User: The target is a bacterial YCII-related domain-containing protein, and the binder is a 66-residue minibinder.

Target: MLDNLKLARAYAVVILRKNPESTTTDPRPIVWEHGRRNFDLREQGLLNVVLPVRDDSDLAGIGIFNTTPDEARDIMNEDPGVQAGLFTFEVHEARGFPGDGLKPNSRIGAPPAPPSVP

Starting design: MWDRWVRVRITNEEARELFYELMDRLEESGGSDEALFAVMMNLLAQVRRRVKDGEVVEVYIPVEEE

In silico complex, binder last:
């Protein structure tokens, strides 16, 4: 019997980070073009998952490409944010399992407590 | 409170300027306004790179107004 790892699908995972060496004074036009490009890539079926990250780290996003790692590198080298030096990226081959998907997160449904007012 | 979405028709240029304003407001909030971020992401998803300047797009924005 084959185990689940032998049934895994390969993907190219892109880790996108904020570049601390960036000299960009106004990132808004660059982020606009970067974001529009990502959703265009998703429409094309190349970028299956786009996850912007908004925590306090230098992590800006995670992308899962339906391509080889080399193809994902070529695509990311043309990214407006990478070209402008706003972002850096790294690419990793990763594997998924049969039946994986991004379902709505059912654990967030609990209402949060209201913020305390000072 | 976000209790409904309104579909509006705006040009690509207007969508871009709205995105810039939303980025500024998100920064003012310290990056924590989830509704604001959701509007920004929906805007990007609806205005893909192939939409030319001057073309009209339909975007959804959340409203509280009666």
């Amino acid at each position: 019997m084959l185990d689940n790892l032998k049934l895994a699908r390969a993907y190219a995972v892109v880790i996108l980070r904020k570049n601390p060496e960036s000299t960009t004074t106004d990132p808004r036009p660059i982020v606009w073009e970067h974001g529009r490009r990502n959703f265009d890539l998703r429409e094309q079926g190349l970028l299956n998952v786009v996850l912007p990250v908004r925590d306090d780290s230098d992590l800006a996003g995670i992308g899962i490409f339906n391509t080889t790692p080399d193809e994902a590198r070529d695509i990311m080298n043309e990214d407006p944010g990478v070209q402008a030096g706003l972002f850096t990226f790294e690419v990793h081959e990763a594997r998924g399992f049969p039946g994986d998907g991004l379902k709505p997160n059912s654990r967030i449904g609990a209402p949060p407590a209201p913020p305390s007012v000072p | 409170m976000w209790d409904r979405w309104v579909r509006v028709r705006i040009t690509n240029e207007e969508a871009r300027e709205l995105f810039y304003e939303l980025m500024d407001r998100l920064e003012e909030s310290g990056g924590s306004d989830e509704a604001l971020f959701a509007v920004m992401m929906n805007l990007l998803a609806q205005v893909r790179r192939r939409v030319k300047d001057g073309e009209v797009v339909e975007v959804y924005i959340p409203v509280e107004e009666e």

How does the binder sit?

Advisor: The structures and effects on binding described here are computed predictions, not measurements. The binder's first helix lays R16, F19, Y20 and M23 against a target patch of R28, P29, V31 and W32, while binder D24 forms a salt bridge with target R28. On the second helix, F37 and M41 reach target P52, and L44 lies against target W32, G35 and F39. The following loop brings R48, R49 and R50 to the target's charged R36, R37, D40 and E43.

User: The first trial changes the second helix: M41A at target P52, and V47A at target W32 and R36. Would predicted binding get stronger?

Advisor: Yes, and both are carried forward. A41 only grazes target F39, while A47 keeps W32 and makes a backbone hydrogen bond to R36. Binder L44 also reaches target R36, though binder E34 loses its salt bridge to target R54. Smaller side chains may let the helix settle closer.

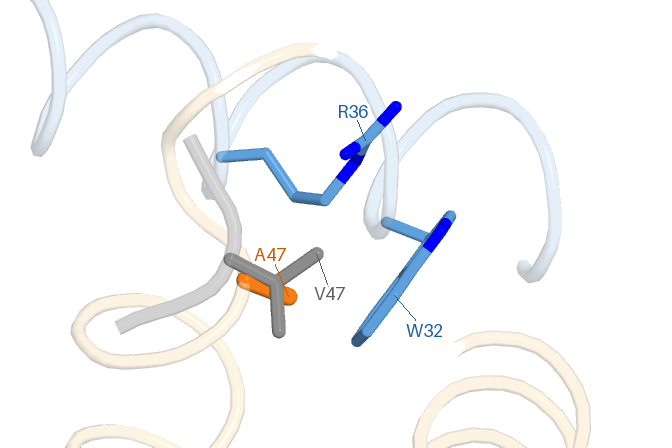
V47A beside target W32 and R36, with the old side chain gray, the new one orange and target residues blue. Each close-up shows one of several predicted models, with close polar atoms joined by dashes; the text counts only contacts that most of the models share.

User: F19 rests on target V31 and W32, and A45 on target F39. After F19W and A45W, how well is the binder expected to bind?

Advisor: About as well as the best design so far, which stays. W19 keeps the same partners and W45 adds target E43 and P118, but binder F37 leaves target R54. There seems to be room for the larger rings, without a net benefit.

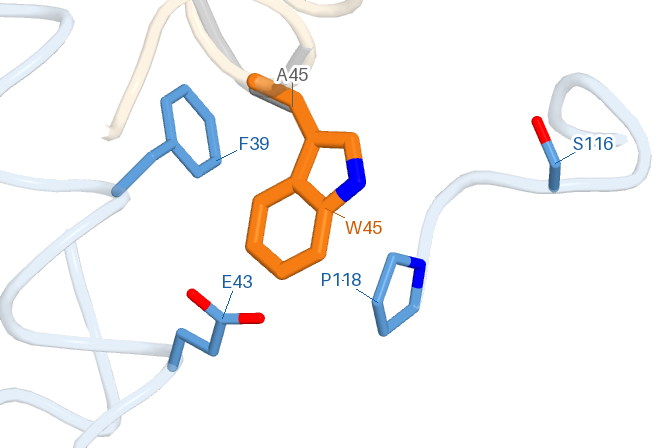
A45W with target F39, E43, S116 and P118.

User: Y20 covers target R28, P29 and W32, and L44 meets target W32, G35, R36 and F39. Do Y20F and L44M help predicted binding, or are they a liability?

Advisor: They are a liability and are dropped. F20 keeps its partners, but M44 misses target R36, as does the backbone hydrogen bond from binder R49. Flexible methionine may fit less snugly than leucine, though the missing tyrosine hydroxyl could also matter.

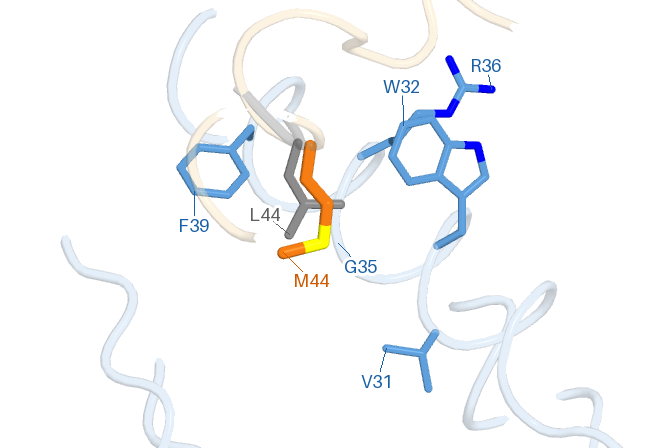
L44M with target V31, W32, G35, R36 and F39.

User: In the loop, R49 hydrogen-bonds through backbone to target R36, which R50 only brushes. Do R49L and R50K tend to improve or spoil modelled binding?

Advisor: They tend to spoil it. L49 lies against target D40 without that hydrogen bond, and K50 finds no lasting partner. The loop probably loses an anchor.

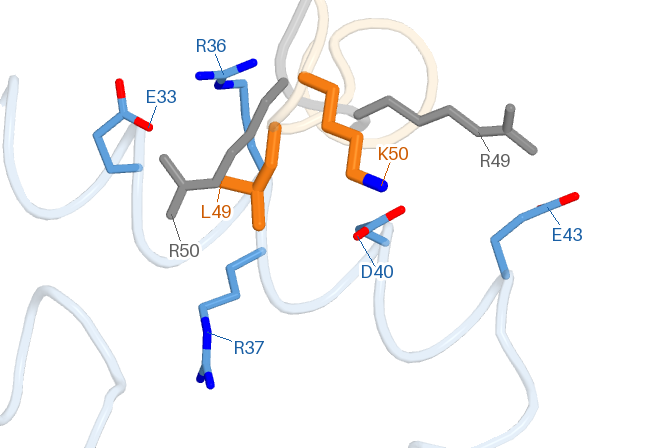
R49L and R50K with target E33, R36, R37, D40 and E43.

User: Do F19M, at target V31 and W32, and A41M, at the edge of target F39, improve predicted affinity?

Advisor: No, it drops. M41 settles on target F39, but M19 loses V31, and binder Y20 slips off W32. A ring at position 19 may support that patch better.

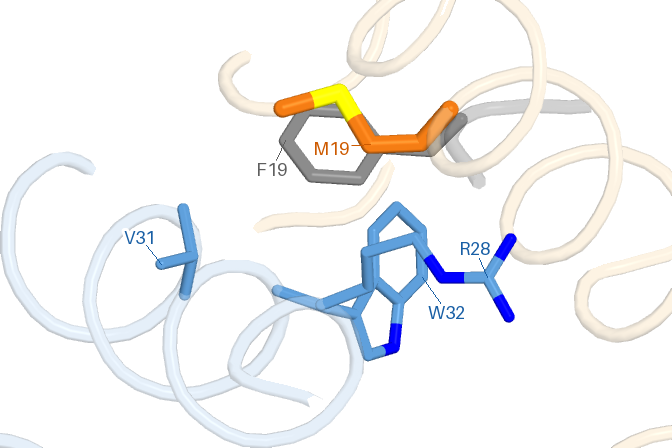
F19M with target R28, V31 and W32.

User: Take A38E near target P114, L44Y against target W32 through F39, and R49E and V51T by target R36. Is this variant predicted to retain, exceed or fall short of the binding of the best design so far?

Advisor: It falls far short. E38 and T51 make only glancing contact. Y44 keeps leucine's partners and hydrogen-bonds to the backbone of target V31, but E49 sits beside target D40, and binder R48 loses its salt bridge to target E43. Repulsion between the acids and crowding by tyrosine are both plausible.

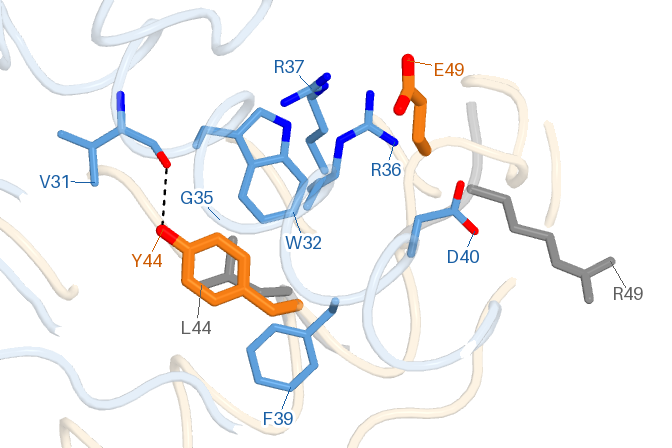
L44Y and R49E with target V31, W32, G35, R36, R37, F39 and D40.

User: Suppose the binder carries Y20L at target R28, P29 and W32, A41L and A45F at target F39, and A47G at target W32 and R36. Would modelled binding strengthen?

Advisor: No, it would weaken. L41 reaches target P52 and F45 stays on F39, but L20 and G47 both lose W32. Uncovering that large nonpolar ring is a likely cost.

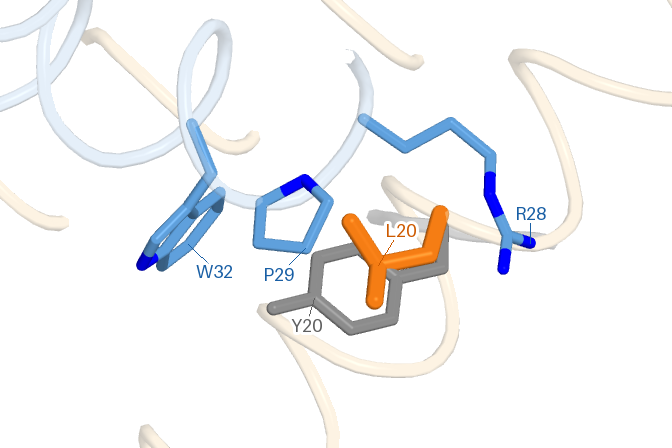
Y20L with target R28, P29 and W32.

User: A15 skims target W32, Y20 lies on it, D24 pairs with target R28, and Y60 rests on target P114 and P115. After A15D, Y20Q, D24E and Y60M, how does predicted binding compare?

Advisor: It is probably much weaker. The binder has no reliable placement, so new contacts cannot be described. Removing two aromatic rings and putting an acid near target W32 may undermine the nonpolar packing.

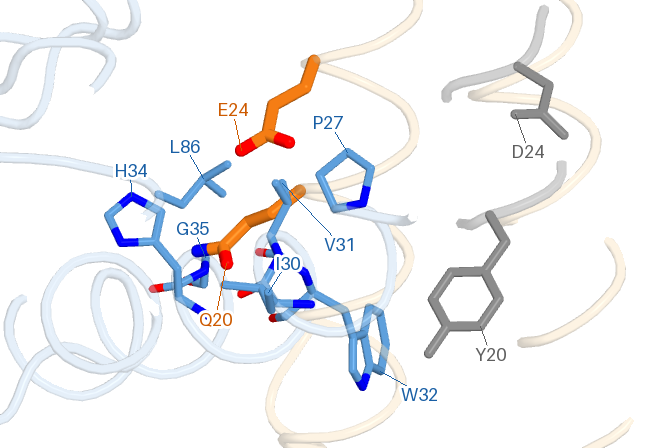
Y20Q and D24E, with the variant laid onto the earlier design's pose, near target P27, I30, V31, W32, H34, G35 and L86.

User: Is Y20L, at target R28, P29 and W32, with Y60W, at target P114 and P115, a predicted gain or a liability?

Advisor: A liability. W60 keeps both prolines. L20 makes a backbone hydrogen bond to target R28 but again misses W32, suggesting that leucine lacks the reach of a ring. Binder R49 also loses its bond to target R36.

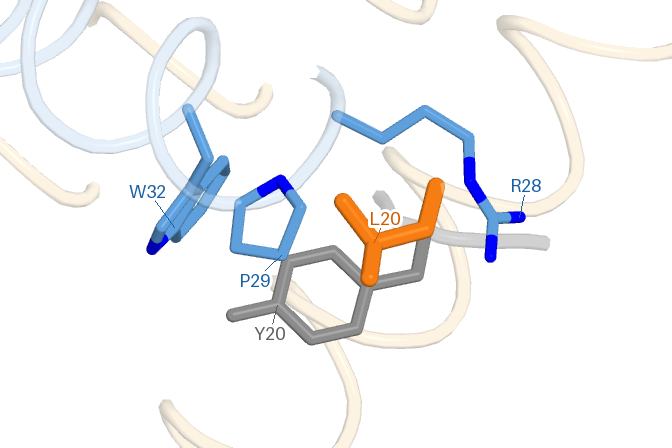
Y20L with target R28, P29 and W32.

User: A41 grazes target F39, and R49 has its backbone bond to target R36. Do A41M and R49A tend to improve or spoil predicted binding?

Advisor: They tend to improve it, and this becomes the best design so far. The restored M41 lightly touches target F39 and P52. A49 bonds backbone to backbone with target R36 and lies against D40, while binder R50 gains a salt bridge to D40. Alanine may let the loop sit closer, though the pair's effects cannot be separated.

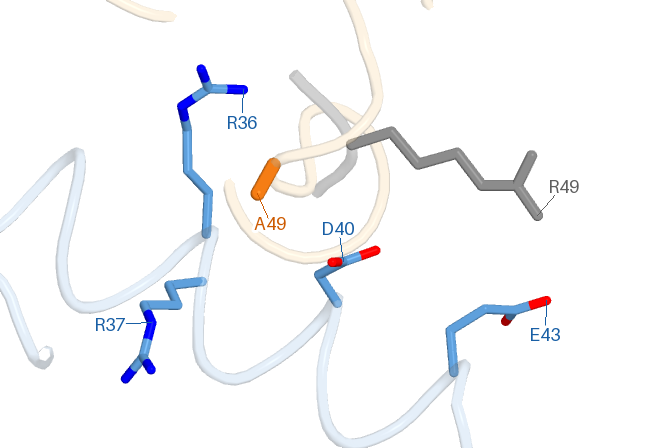
R49A with target R36, R37, D40 and E43.

User: L43 only brushes target W32, while L44 meets target W32, G35, R36 and F39. Do L43M and L44M raise computed affinity?

Advisor: No, it drops sharply. M43 remains peripheral, and M44 again misses target R36. This points toward leucine's shape mattering at 44, although so small a contact change hardly explains so large a drop.

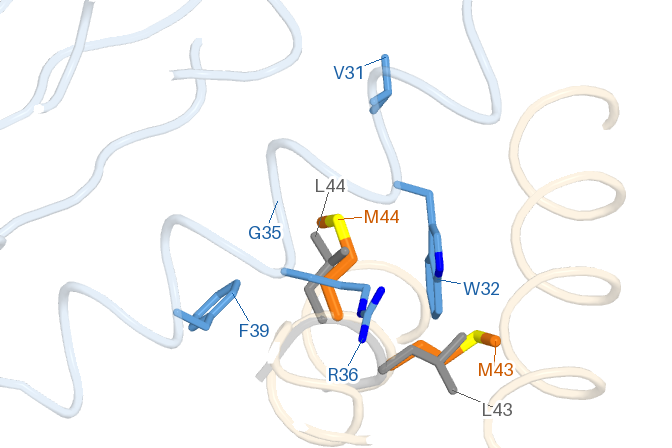
L44M and L43M with target V31, W32, G35, R36 and F39.

User: Consider L44K at that same site and Y60F on target P114 and P115. Does predicted binding hold, rise or fall?

Advisor: It falls a long way. F60 keeps the prolines and adds target V117, while K44 loses R36. Placing a charge between target W32 and F39 probably costs it favorable contact with water.

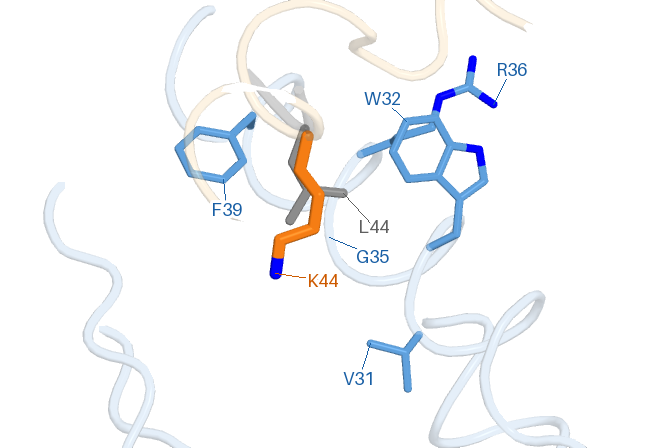
L44K with target V31, W32, G35, R36 and F39.

User: A15, F19 and Y20 border target W32, and Y60 meets target P114 and P115. With A15E, F19I, Y20V and Y60M, would predicted binding get stronger?

Advisor: No, it would be far weaker, and where the binder sits becomes uncertain. Three aromatic rings go at once, and isoleucine and valine are less suited to helices, so both packing and helix stability may suffer.

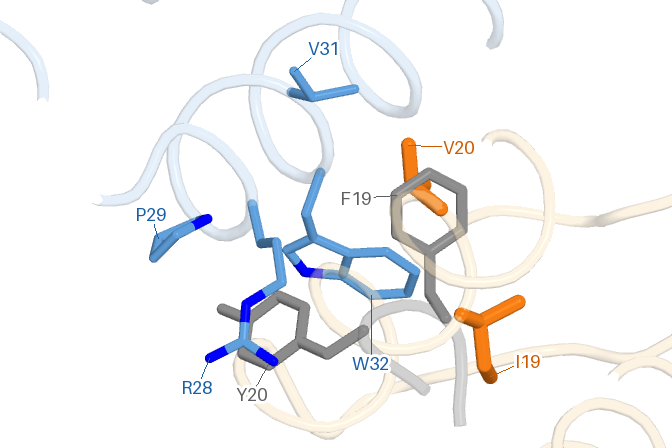
Y20V and F19I, with the variant laid onto the earlier design's pose, near target R28, P29, V31 and W32.

User: M41 lightly touches target F39 and P52, and L44 spans target W32 to F39. After M41Y and L44N, what binding is expected?

Advisor: Probably much weaker than before. Y41 lies on target F39 and P52 and hydrogen-bonds to R42, but N44 loses W32 and R36. Binder A49 also loses its backbone bond to target R36. Asparagine seems too short and polar for this site.

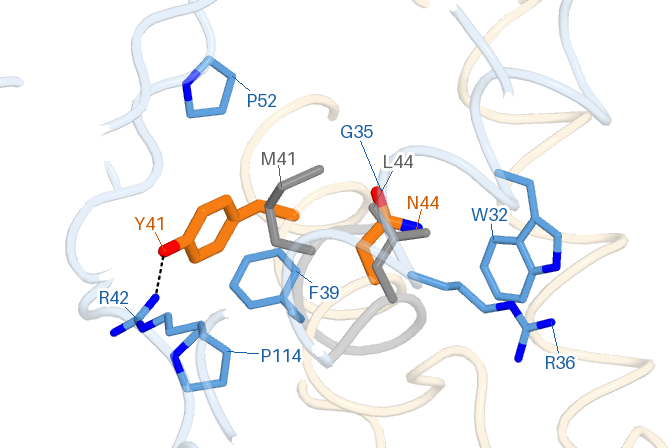
L44N and M41Y with target W32, G35, R36, F39, R42, P52 and P114.

User: Take Y20L at target R28, P29 and W32, F37M at target P52 and R54, M41F near target F39 and P52, and L44I between target W32 and F39. Do they help or hinder modelled binding?

Advisor: They hinder it. F41 rests on target P52, but M37 leaves it, L20 loses W32 and I44 loses R36. Everything stays nonpolar, so shape is the likelier problem.

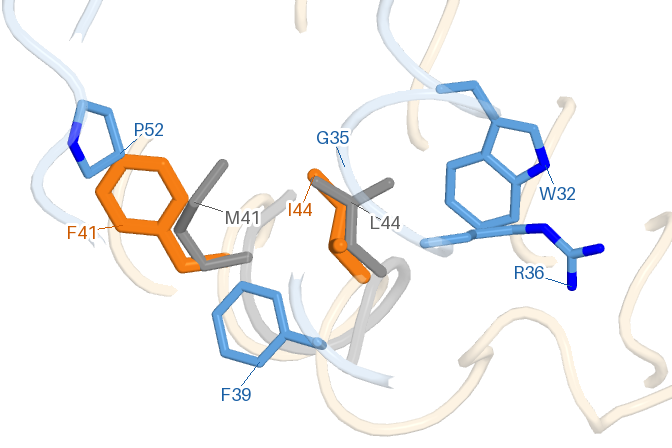
L44I and M41F with target W32, G35, R36, F39 and P52.

User: R16 and L44 both lie against target W32. Do R16F and L44Q tend to improve or spoil predicted binding?

Advisor: They spoil it badly. F16 adds target P29, while binder Y20 loses W32. Q44 keeps leucine's partners and hydrogen-bonds to the backbone of target V31 and W32. Those bonds may not repay the burial of a polar amide.

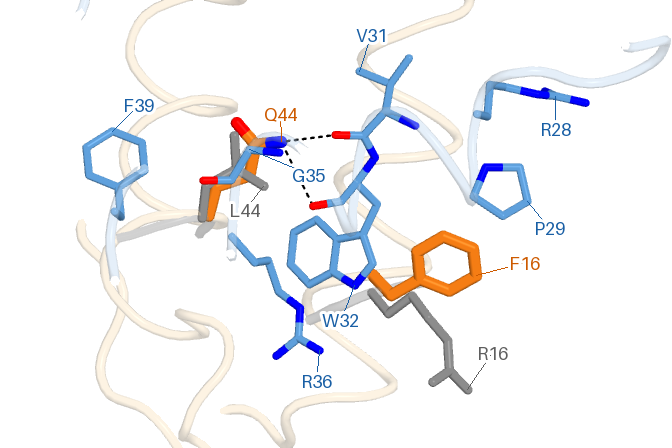
L44Q and R16F with target R28, P29, V31, W32, G35, R36 and F39.

User: R16 touches target W32, G31 and A49 make backbone bonds to target R54 and R36 respectively, and R50 pairs with target D40. Do R16K, G31E, A49K and R50N improve predicted affinity?

Advisor: No, it drops. K16 keeps target W32 and K49 keeps D40, but both backbone bonds and the salt bridge disappear. Glycine may allow a turn that glutamate adopts less easily, and asparagine cannot supply arginine's charge.

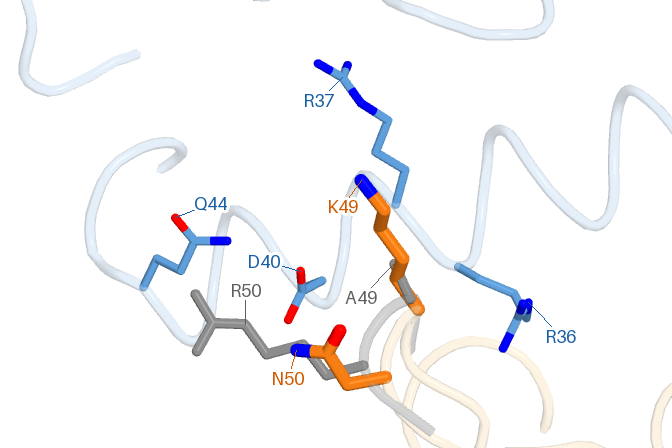
A49K and R50N with target R36, R37, D40 and Q44.

User: With A49L at target R36 and D40, and R50G at target D40, is the binder predicted to match, exceed or trail the best design so far?

Advisor: It trails. L49 touches target R36, R37 and D40, but the backbone bonds from positions 49 and 51 to R36 vanish, and G50 has no stable partner. Extra side-chain contact apparently cannot make up for those losses.

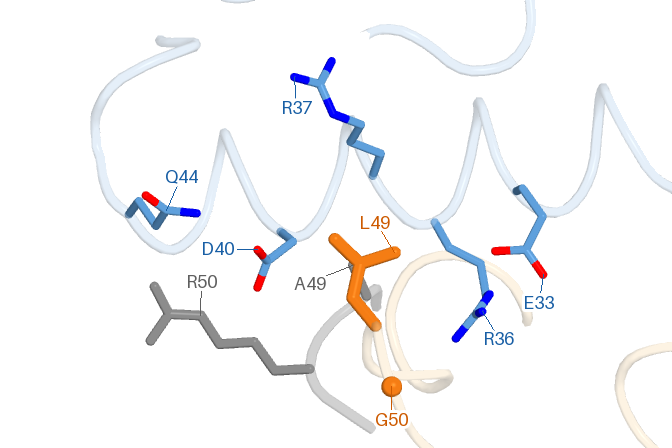
A49L and R50G with target E33, R36, R37, D40 and Q44.

User: N12 grazes target W32 and R36, while binder L36, N42 and E65 have no lasting target contacts. With N12L, L36S, N42H and E65D, would predicted binding get stronger?

Advisor: Yes, and all four are kept. L12 lies against target R36, H42 meets P114, and binder A38 gains target P112. S36 and D65 stay off the target. Added packing at the rim is a plausible reason, though no single replacement can be credited.

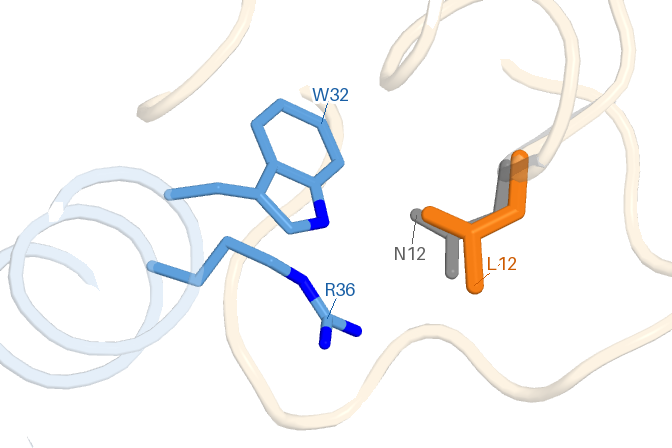
N12L with target W32 and R36.

User: Which design is best overall?

Advisor: That one. It is predicted to bind far better than the start, with a confidently modelled interface. It carries N12L, L36S, N42H, V47A, R49A and E65D, with position 41 back at methionine.

Final design: MWDRWVRVRITLEEARELFYELMDRLEESGGSDEASFAVMMHLLAQARARVKDGEVVEVYIPVEDE

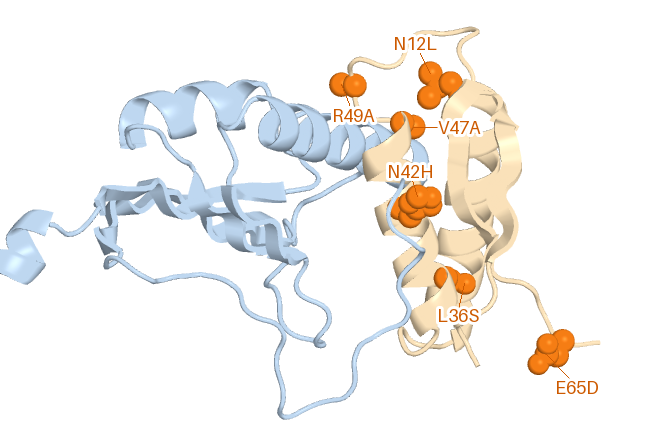
The whole final complex, with the target pale blue, the binder pale orange and side chains that differ from the start as orange spheres.

User: What does this target want from a binder?

Advisor: The predictions favor close nonpolar packing around target W32, with the caveat that every trial combines replacements. Binder L44 is central, and every variant replacing it fares worse, whether with a polar, charged or differently shaped nonpolar residue. Y20 likewise beats its alternatives, and position 19 suits an aromatic ring.

At target R36, the predictions favor alanine at binder positions 47 and 49, where backbone hydrogen bonds form. They also favor keeping R50 by target D40, D24 by target R28, and G31 and F37 by target R54. At the rim, the best design places L12 on target R36, and H42 and Y60 on the target's proline-rich tail.

They disfavor stripping rings from the first helix, burying polar groups at 44, placing an acid beside target D40, and trading the loop's backbone bonds for side-chain bulk.